The surface we are looking at belongs to a MoaD/ThiS family protein. It is a patch of hydrophobic side chains on beta strands, bordered by loops that mix charged and nonpolar residues, and a nanobody covers it. Every structure and every verdict here comes from computation, with nothing measured.

Here is the target: MQWQVTIDDDVQKIDLPKGSTASDLVNRLKLHPDGLLVVTDEEKMRPIPLISKLPDMPIRIILVASGG

And here is the starting nanobody: QVQLQESGGGLVQAGGSLRLSCAASGGTSSINLMGWFRQAPGKEREFVAASNWSDGDTYYADSVRGRFTISRDNAKNTVYLEMNSLKPEDTAVYYCAALARRGGLSRFSNVKFFWGQGTQVTVSS

Here is the predicted structure of the unmutated complex.
Amino acid sequence: MQWQVTIDDDVQKIDLPKGSTASDLVNRLKLHPDGLLVVTDEEKMRPIPLISKLPDMPIRIILVASGG
Amino acid sequence: QVQLQESGGGLVQAGGSLRLSCAASGGTSSINLMGWFRQAPGKEREFVAASNWSDGDTYYADSVRGRFTISRDNAKNTVYLEMNSLKPEDTAVYYCAALARRGGLSRFSNVKFFWGQGTQVTVSS
Repeated sequence: MQWQVTIDDDVQKIDLPKGSTASDLVNRLKLHPDGLLVVTDEEKMRPIPLISKLPDMPIRIILVASGG
Repeated sequence: QVQLQESGGGLVQAGGSLRLSCAASGGTSSINLMGWFRQAPGKEREFVAASNWSDGDTYYADSVRGRFTISRDNAKNTVYLEMNSLKPEDTAVYYCAALARRGGLSRFSNVKFFWGQGTQVTVSS
């Protein structure tokens, strides 16, 4: 299954098994889970808990240090 | 620019409670999420809790779920973090954070965190 993932201005397509969690995505991207927030990439951004399954929609990862 | 002011930190015994406040000013219509991160000595800043600005939905890190409660007062542009059953491992500088758009665009290309100065919470055994 493929998700569109945006980090800052960088957009990627990431393949993960169906039912993968936000933690699985963060690990695939080799990011530190304590230094970020995973949200739905829509007008009303909604945090996705790390233990939760990724919804079938665009995802945004916001880095604590980004925009610095 | 969004400006954030924390208050309410301090020293408390394990098992005790504290309430943090964070007031937002400047550009608050651009806020999407508002909440809290914390940083203990020698560790990275980590997510604690957030509330969605438009509908008040709440989100928590697993380590604080069931012990901490985030709430907001829309009239004051303020979020609160009620911390109960505090543990020594909750000791950290707590930072208020707002996730907001810059530049007035409706898309997310300019979404950033804005930070307060931090307030120290110390939980003694």

Numbering runs sequentially along each chain, without an antibody scheme. We compare each mutant with the parent sequence, meaning the best design up to that point.

We begin with Leu33Ile/Leu99Ser. The binder's Leu33, in CDR1, rests on the target's Pro47, and Leu99, in CDR3, lies against target Met45 and Ile62. The Leu33Ile/Leu99Ser form of the binder is predicted to grip the target less tightly. No dependable binding arrangement emerges. A small, polar serine probably covers that hydrophobic spot poorly, though the isoleucine may contribute.

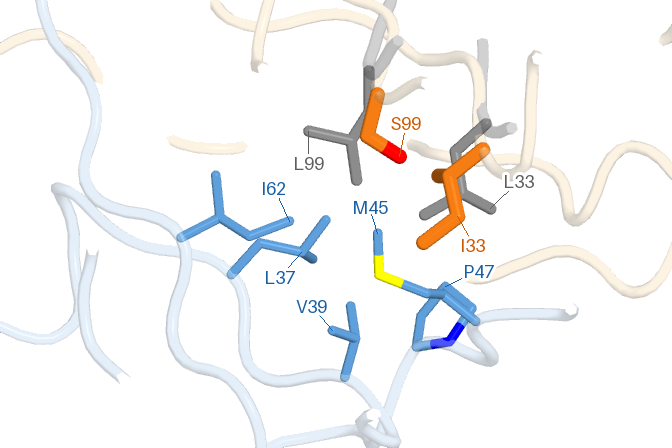
Leu33Ile/Leu99Ser, with old side chains in gray, new ones in orange, and target residues, including Met45, Pro47 and Ile62, in blue. Only one of the repeated predictions is pictured each time, with dashes for its possible hydrogen bonds; the discussion ignores those that don't recur across predictions.

Now consider Asn32Ser/Phe108Arg. Asn32, in CDR1, hydrogen-bonds to the backbone of target Glu43 and Met45. Phe108, in CDR3, touches target Glu42 and Glu43, and its backbone bonds to target Arg60. In the prediction, Asn32Ser/Phe108Arg seems to leave affinity about intact. Ser32 only grazes Met45, while Arg108 keeps the backbone bond and adds a salt bridge to target Asp41. Loss and gain may cancel, and the parent sequence stays.

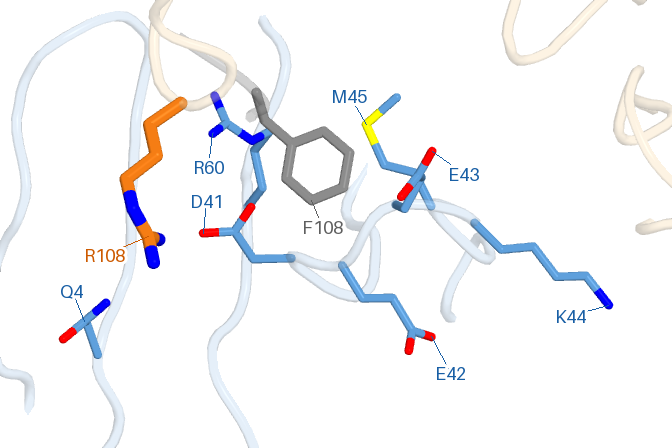
Phe108Arg beside target Asp41, Glu42, Glu43 and Arg60.

In Asn32Trp/Tyr59Thr/Val111Phe, the same asparagine changes along with CDR2's Tyr59, which lies on target Arg46 and Pro47, and CDR3's Val111, which meets target Met45. With the binder modified through these replacements, its predicted affinity falls. The nanobody cannot be placed reliably. Two bulky rings might crowd Met45, or threonine might cover too little of the target loop.

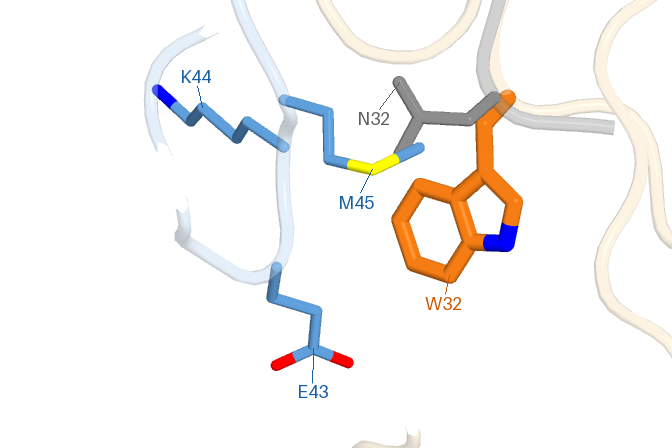
Asn32Trp with target Glu43, Lys44 and Met45.

Asn32Leu/Phe113Asp alters that hydrogen-bonding asparagine and CDR3's Phe113, whose ring sits on target Leu37, Ile62 and Val64. The computed verdict on this target is a probable impairment. We have no trustworthy new contacts, but burying a carboxylate among hydrophobic side chains is usually costly, and leucine cannot make asparagine's side-chain hydrogen bonds.

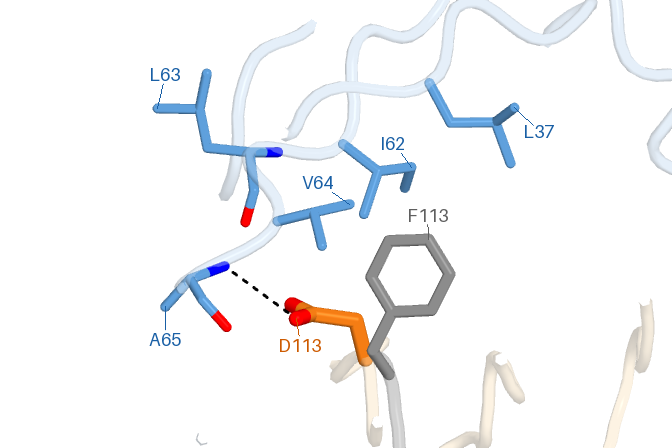
Phe113Asp against target Leu37, Ile62 and Val64.

Take Asp57Thr/Leu99Arg/Ser109His. Asp57, in CDR2, forms a salt bridge with target Lys44, Leu99 covers target Met45 and Ile62, and CDR3's Ser109 brushes target Asp9 and Arg60. The binder with these replacements is a weaker predicted hit than the parent sequence. Its position is uncertain. Removing a salt bridge and bringing a charge to a nonpolar site are both plausible causes.

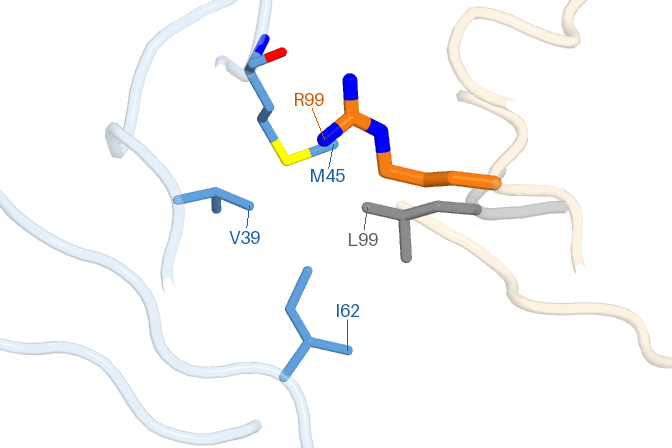
Leu99Arg, overlaid on the parent's pose, near target Val39, Met45 and Ile62.

Leu99Lys/Ser106Phe/Phe113Leu lies entirely in CDR3. Leu99 and Phe113 share the target's Ile62, while Ser106 has no lasting contact. Assuming the binder acquires all three replacements, the complex is expected to be less stable. The geometry is unresolved, but every polar or charged residue tried at binder position 99 has accompanied a loss, which makes the lysine a suspect.

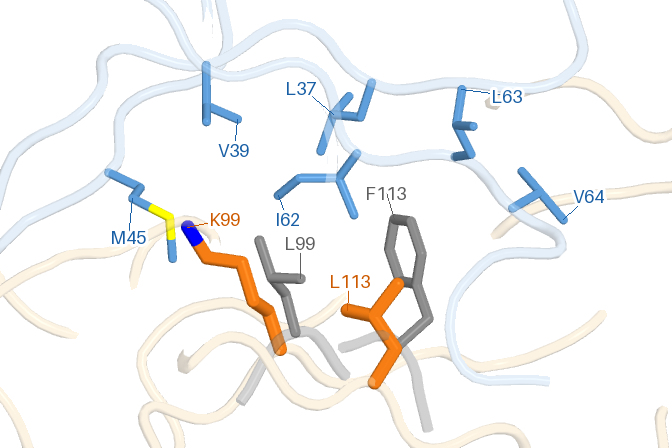
Leu99Lys/Phe113Leu, overlaid on the parent's pose, with target Leu37, Met45, Ile62 and Val64.

Tyr59Trp/Phe108Met replaces two rings, the tyrosine on target Arg46 and Pro47 and the phenylalanine on target Glu42 and Glu43. This form of the binder is predicted to grip more tightly, and it becomes the parent sequence. Trp59 keeps the tyrosine's partners and also reaches target Lys44, while Met108 settles against target Glu42, Met45 and Arg60. The whole nanobody shifts: its Phe47 moves from target Leu37 to Pro49, its Leu99 picks up target Leu37, its Ser109 meets target Asp8, and its Asn32 lets go. A broader ring and a flexible chain may fit around the target loop better, though we cannot divide the credit.

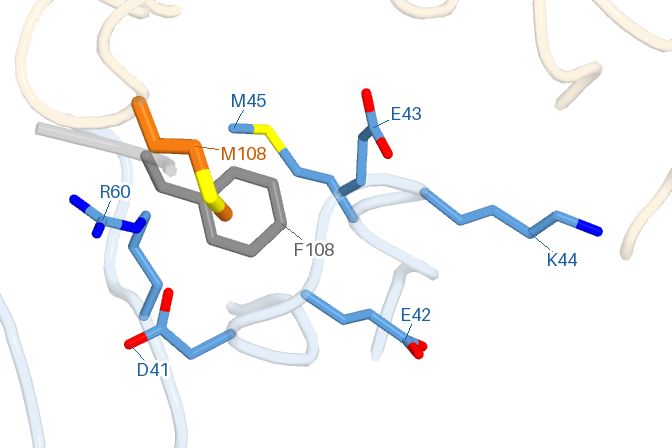
Phe108Met among target Glu42, Met45 and Arg60.

Next is Trp59Gln/Arg107Tyr/Phe113Tyr. Trp59 spans target Lys44, Arg46 and Pro47, and CDR3's Arg107 pairs with target Asp9. Phe113 now contacts target Leu36, Leu37, Ile62 and Val64, with backbone-to-backbone hydrogen bonds to Leu63 and Ala65. These replacements seem to diminish predicted affinity sharply. No credible complex is left to inspect. The mutant gives up a broad ring and a salt bridge and brings a hydroxyl to a greasy patch, any of which could matter.

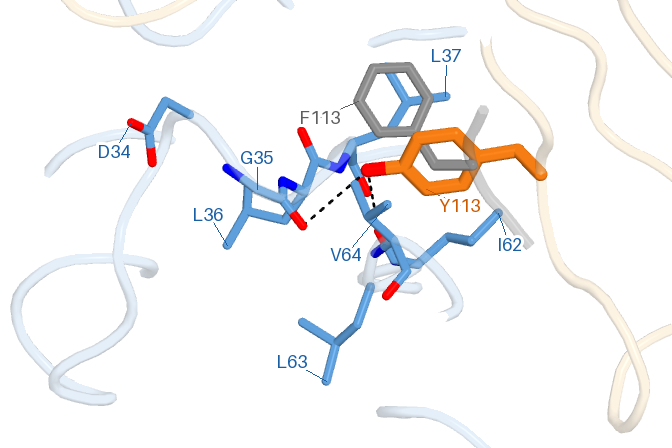
Phe113Tyr with target Leu36, Leu37, Ile62 and Val64.

In Asp55Gly/Met108Phe, the CDR2 aspartate being replaced forms a salt bridge with target Lys44, and the methionine touches target Glu42, Met45 and Arg60. Modify the binder in this way, and its computed affinity falls steeply. It finds no convincing placement. Glycine cannot pair with the lysine, and phenylalanine, although accepted in the starting design, may suit the shifted arrangement less well.

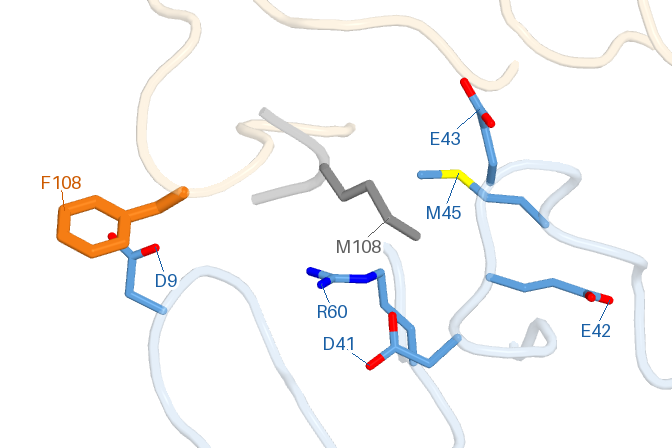
Met108Phe, overlaid on the parent's pose, beside target Glu42, Met45 and Arg60.

Asp55Ser/Phe113Tyr changes the same partner of target Lys44, together with the ring on the target's hydrophobic strands. On this target, the prediction is a probable impairment, and a large one. The binding mode is unclear. Both losing Asp55 and introducing Tyr113 have now recurred in heavy losses, but neither has been tested alone.

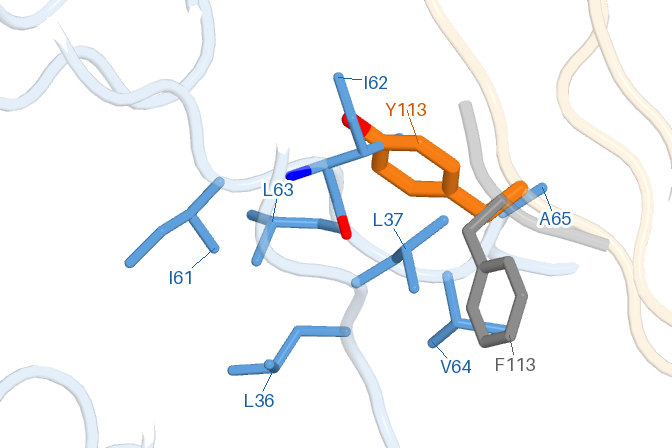
Phe113Tyr, overlaid on the parent's pose, near target Leu36, Leu37, Ile62 and Val64.

Now we have Asn32Phe/Arg102Lys/Phe113Leu. In this parent, neither Asn32 nor CDR3's Arg102 holds a persistent contact, while Phe113 covers target Leu36, Leu37, Ile62 and Val64. The binder with these replacements is a stronger predicted hit, and we carry all three forward. Phe32 lies along target Glu43, Lys44 and Met45, and Lys102 remains free. Leu113 retains Leu36, Val64 and the backbone bonds. Elsewhere, the binder's framework Trp115 gains a hydrogen bond to the backbone of target Asp34, and its Leu99 loses target Met45. The gain may come from the new ring, from a better fit around the smaller leucine, or both. Notice that Phe113Leu also appeared in a losing mutant, so its companions and background matter.

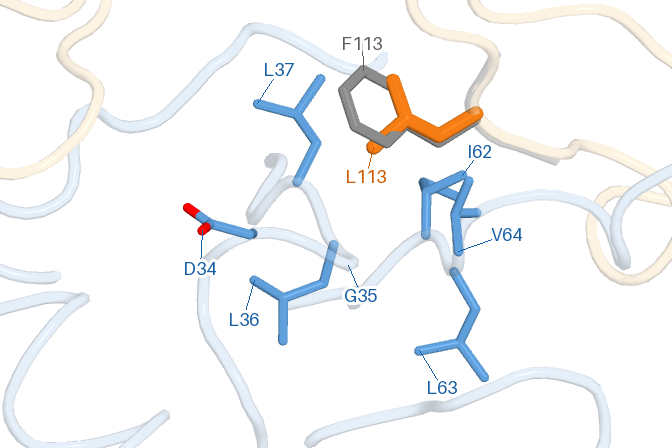
Phe113Leu with target Asp34, Leu36, Leu37 and Val64.

Trp59Tyr/Leu113Phe restores two starting residues, replacing the tryptophan on target Lys44, Arg46 and Pro47 and the leucine on target Leu36 and Val64. Assuming the binder acquires both, the modelled complex will be far less stable. There are no reliable contacts to explain this. Perhaps residues that served the starting arrangement no longer match the rest of the interface.

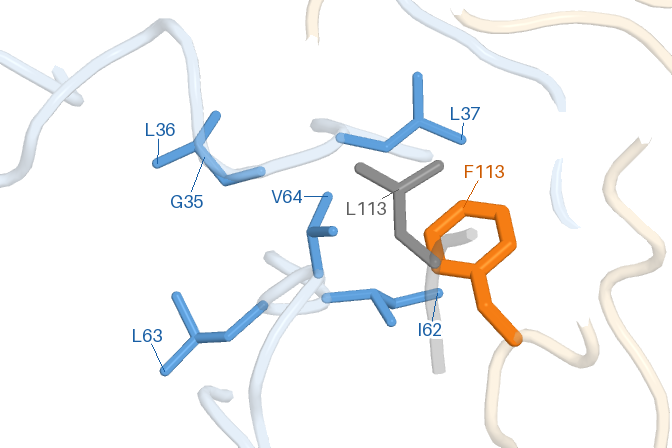
Leu113Phe against target Leu36, Leu37, Ile62 and Val64.

Asp55Gly/Met108Phe returns on the current parent, where Asp55 still pairs with target Lys44 and Met108 touches target Glu42, Glu43, Met45 and Arg60. The pair seems to diminish computed affinity greatly. Again the nanobody has no well-defined seat, suggesting that the newer replacements cannot make up for the missing charge, the missing methionine, or both.

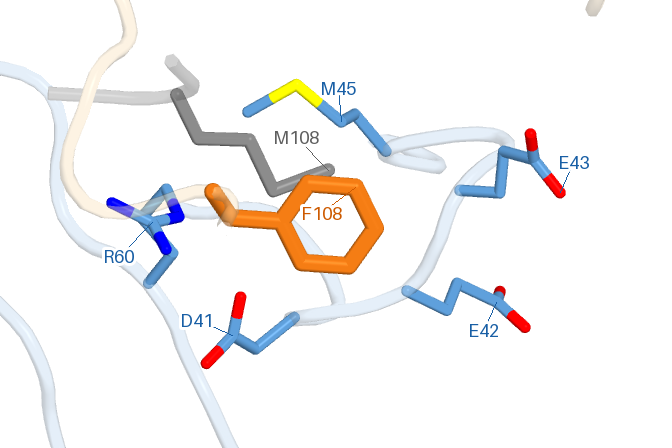
Met108Phe near target Glu42, Glu43, Met45 and Arg60.

Consider Asn52Asp/Leu99Ile. Asn52, in CDR2, only skims target Lys44, and Leu99 rests on target Leu37 and Ile62. Through these replacements the binder's predicted affinity rises, giving us a new parent sequence. Asp52 now presses against Lys44, and Ile99 keeps the leucine's partners. Some contacts fade: binder Phe32 leaves target Glu43, and binder Val111 loosens from target Met45 and Ile62. Extra negative charge near the lysine may help, although no new salt bridge appears, and isoleucine's shape could also contribute.

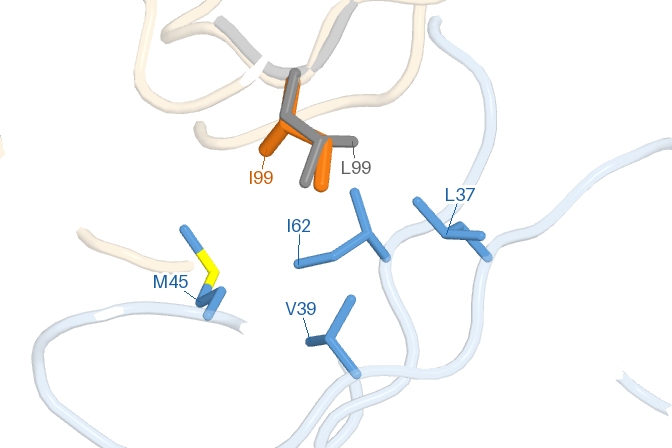
Leu99Ile with target Leu37, Val39, Met45 and Ile62.

Ser109Gly/Val111Gly changes two CDR3 residues. Ser109 touches target Asp8 and hydrogen-bonds to Asp9, while Val111 lightly brushes target Met45 and Ile62. The computed verdict here is a probable, severe impairment. The glycines scarcely reach the target. The binder's Asn110 takes over the serine's contacts, but its Met108 comes away from target Met45 and Arg60. Two glycines may leave the loop too flexible to hold that methionine in place.

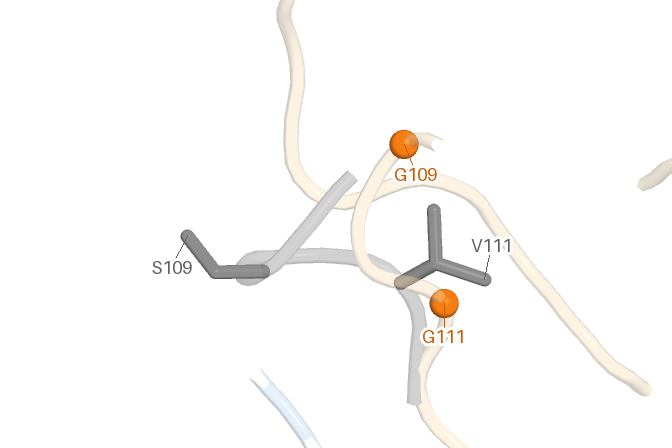
Ser109Gly/Val111Gly, with the parent overlaid on the new pose and no target residue near enough to draw.

In Lys102Asn/Leu113Pro, the lysine makes glancing contact with target Ala65 and Ser66. The leucine sits on target Leu36 and Val64 and pairs its backbone with target Leu63 and Ala65. This form of the binder is predicted to grip far less tightly. No secure docking is found. Proline lacks a backbone amide hydrogen, so it would probably disrupt that pairing, though the asparagine's share is unknown.

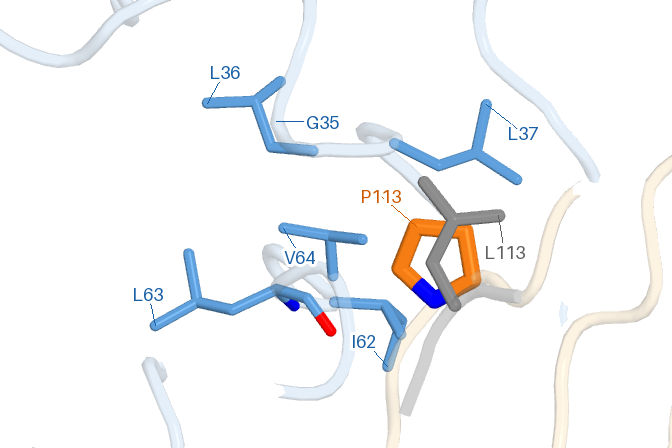
Leu113Pro, overlaid on the parent's pose, beside target Leu36, Leu63 and Val64.

Trp59Tyr/Lys102Ser/Met108Phe changes that same lysine, the tryptophan across target Lys44, Arg46 and Pro47, and the methionine on target Met45 and Arg60. The combination seems to diminish modelled affinity. Tyr59 keeps Arg46 and Pro47 but misses Lys44, and neither Ser102 nor Phe108 holds a contact. The binder's Ser109 also loses its bond to target Asp9. Thinner coverage on both sides of the target loop is a likely reason.

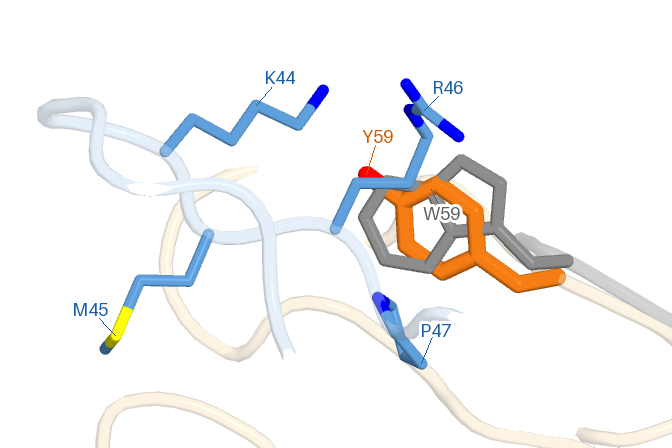
Trp59Tyr over target Lys44, Met45, Arg46 and Pro47.

Asp57Ser/Ser109Gly replaces an aspartate that pairs with target Lys44 and the serine that engages target Asp8 and Asp9. With the binder so modified, its predicted affinity falls. Ser57 offers the lysine a hydrogen bond in place of a salt bridge, and Gly109 hardly reaches either aspartate. Both polar attachments are probably weakened.

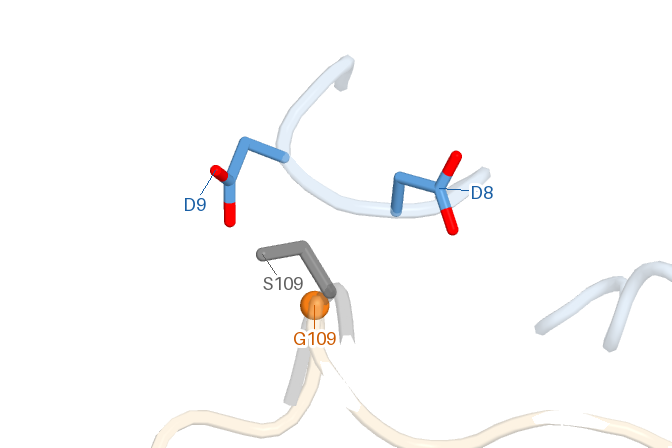
Ser109Gly next to target Asp8 and Asp9.

The best design overall therefore carries Asn32Phe/Asn52Asp/Tyr59Trp/Leu99Ile/Arg102Lys/Phe108Met/Phe113Leu. Its interface is confidently modelled, and it is predicted to bind far better than the starting nanobody.

Here is its sequence: QVQLQESGGGLVQAGGSLRLSCAASGGTSSIFLMGWFRQAPGKEREFVAASDWSDGDTWYADSVRGRFTISRDNAKNTVYLEMNSLKPEDTAVYYCAAIARKGGLSRMSNVKLFWGQGTQVTVSS

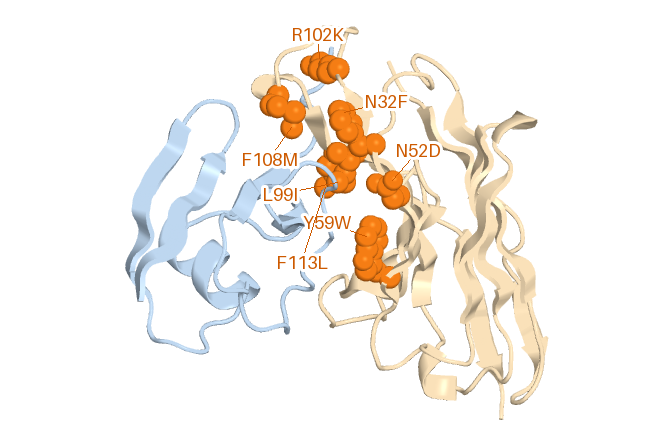
The whole final complex, with the target in pale blue, the binder in pale orange, and side chains that differ from the start as orange spheres.

So what does this target want? Because replacements always came in groups, the preference at any single position is an inference. On the target's strands, the predictions favor aliphatic side chains: binder Ile99 against Leu37 and Ile62, and binder Leu113 against Leu36 and Val64, with its backbone free to pair with Leu63 and Ala65.

Around the target's Lys44 they favor an acidic cluster, the binder's Asp52, Asp55 and Asp57, with the broad ring of Trp59 alongside. They favor nonpolar cover for target Met45, from binder Phe32 and a flexible Met108, and a small hydrogen-bonding side chain, binder Ser109, facing target Asp8 and Asp9.

They disfavor combinations that put a polar or charged residue at binder position 99, or aspartate, tyrosine or proline at 113. The same goes for those that remove the acids at 55 or 57, shrink the side chain at 59, return phenylalanine to 108, or bring glycine into CDR3 at 109 and 111.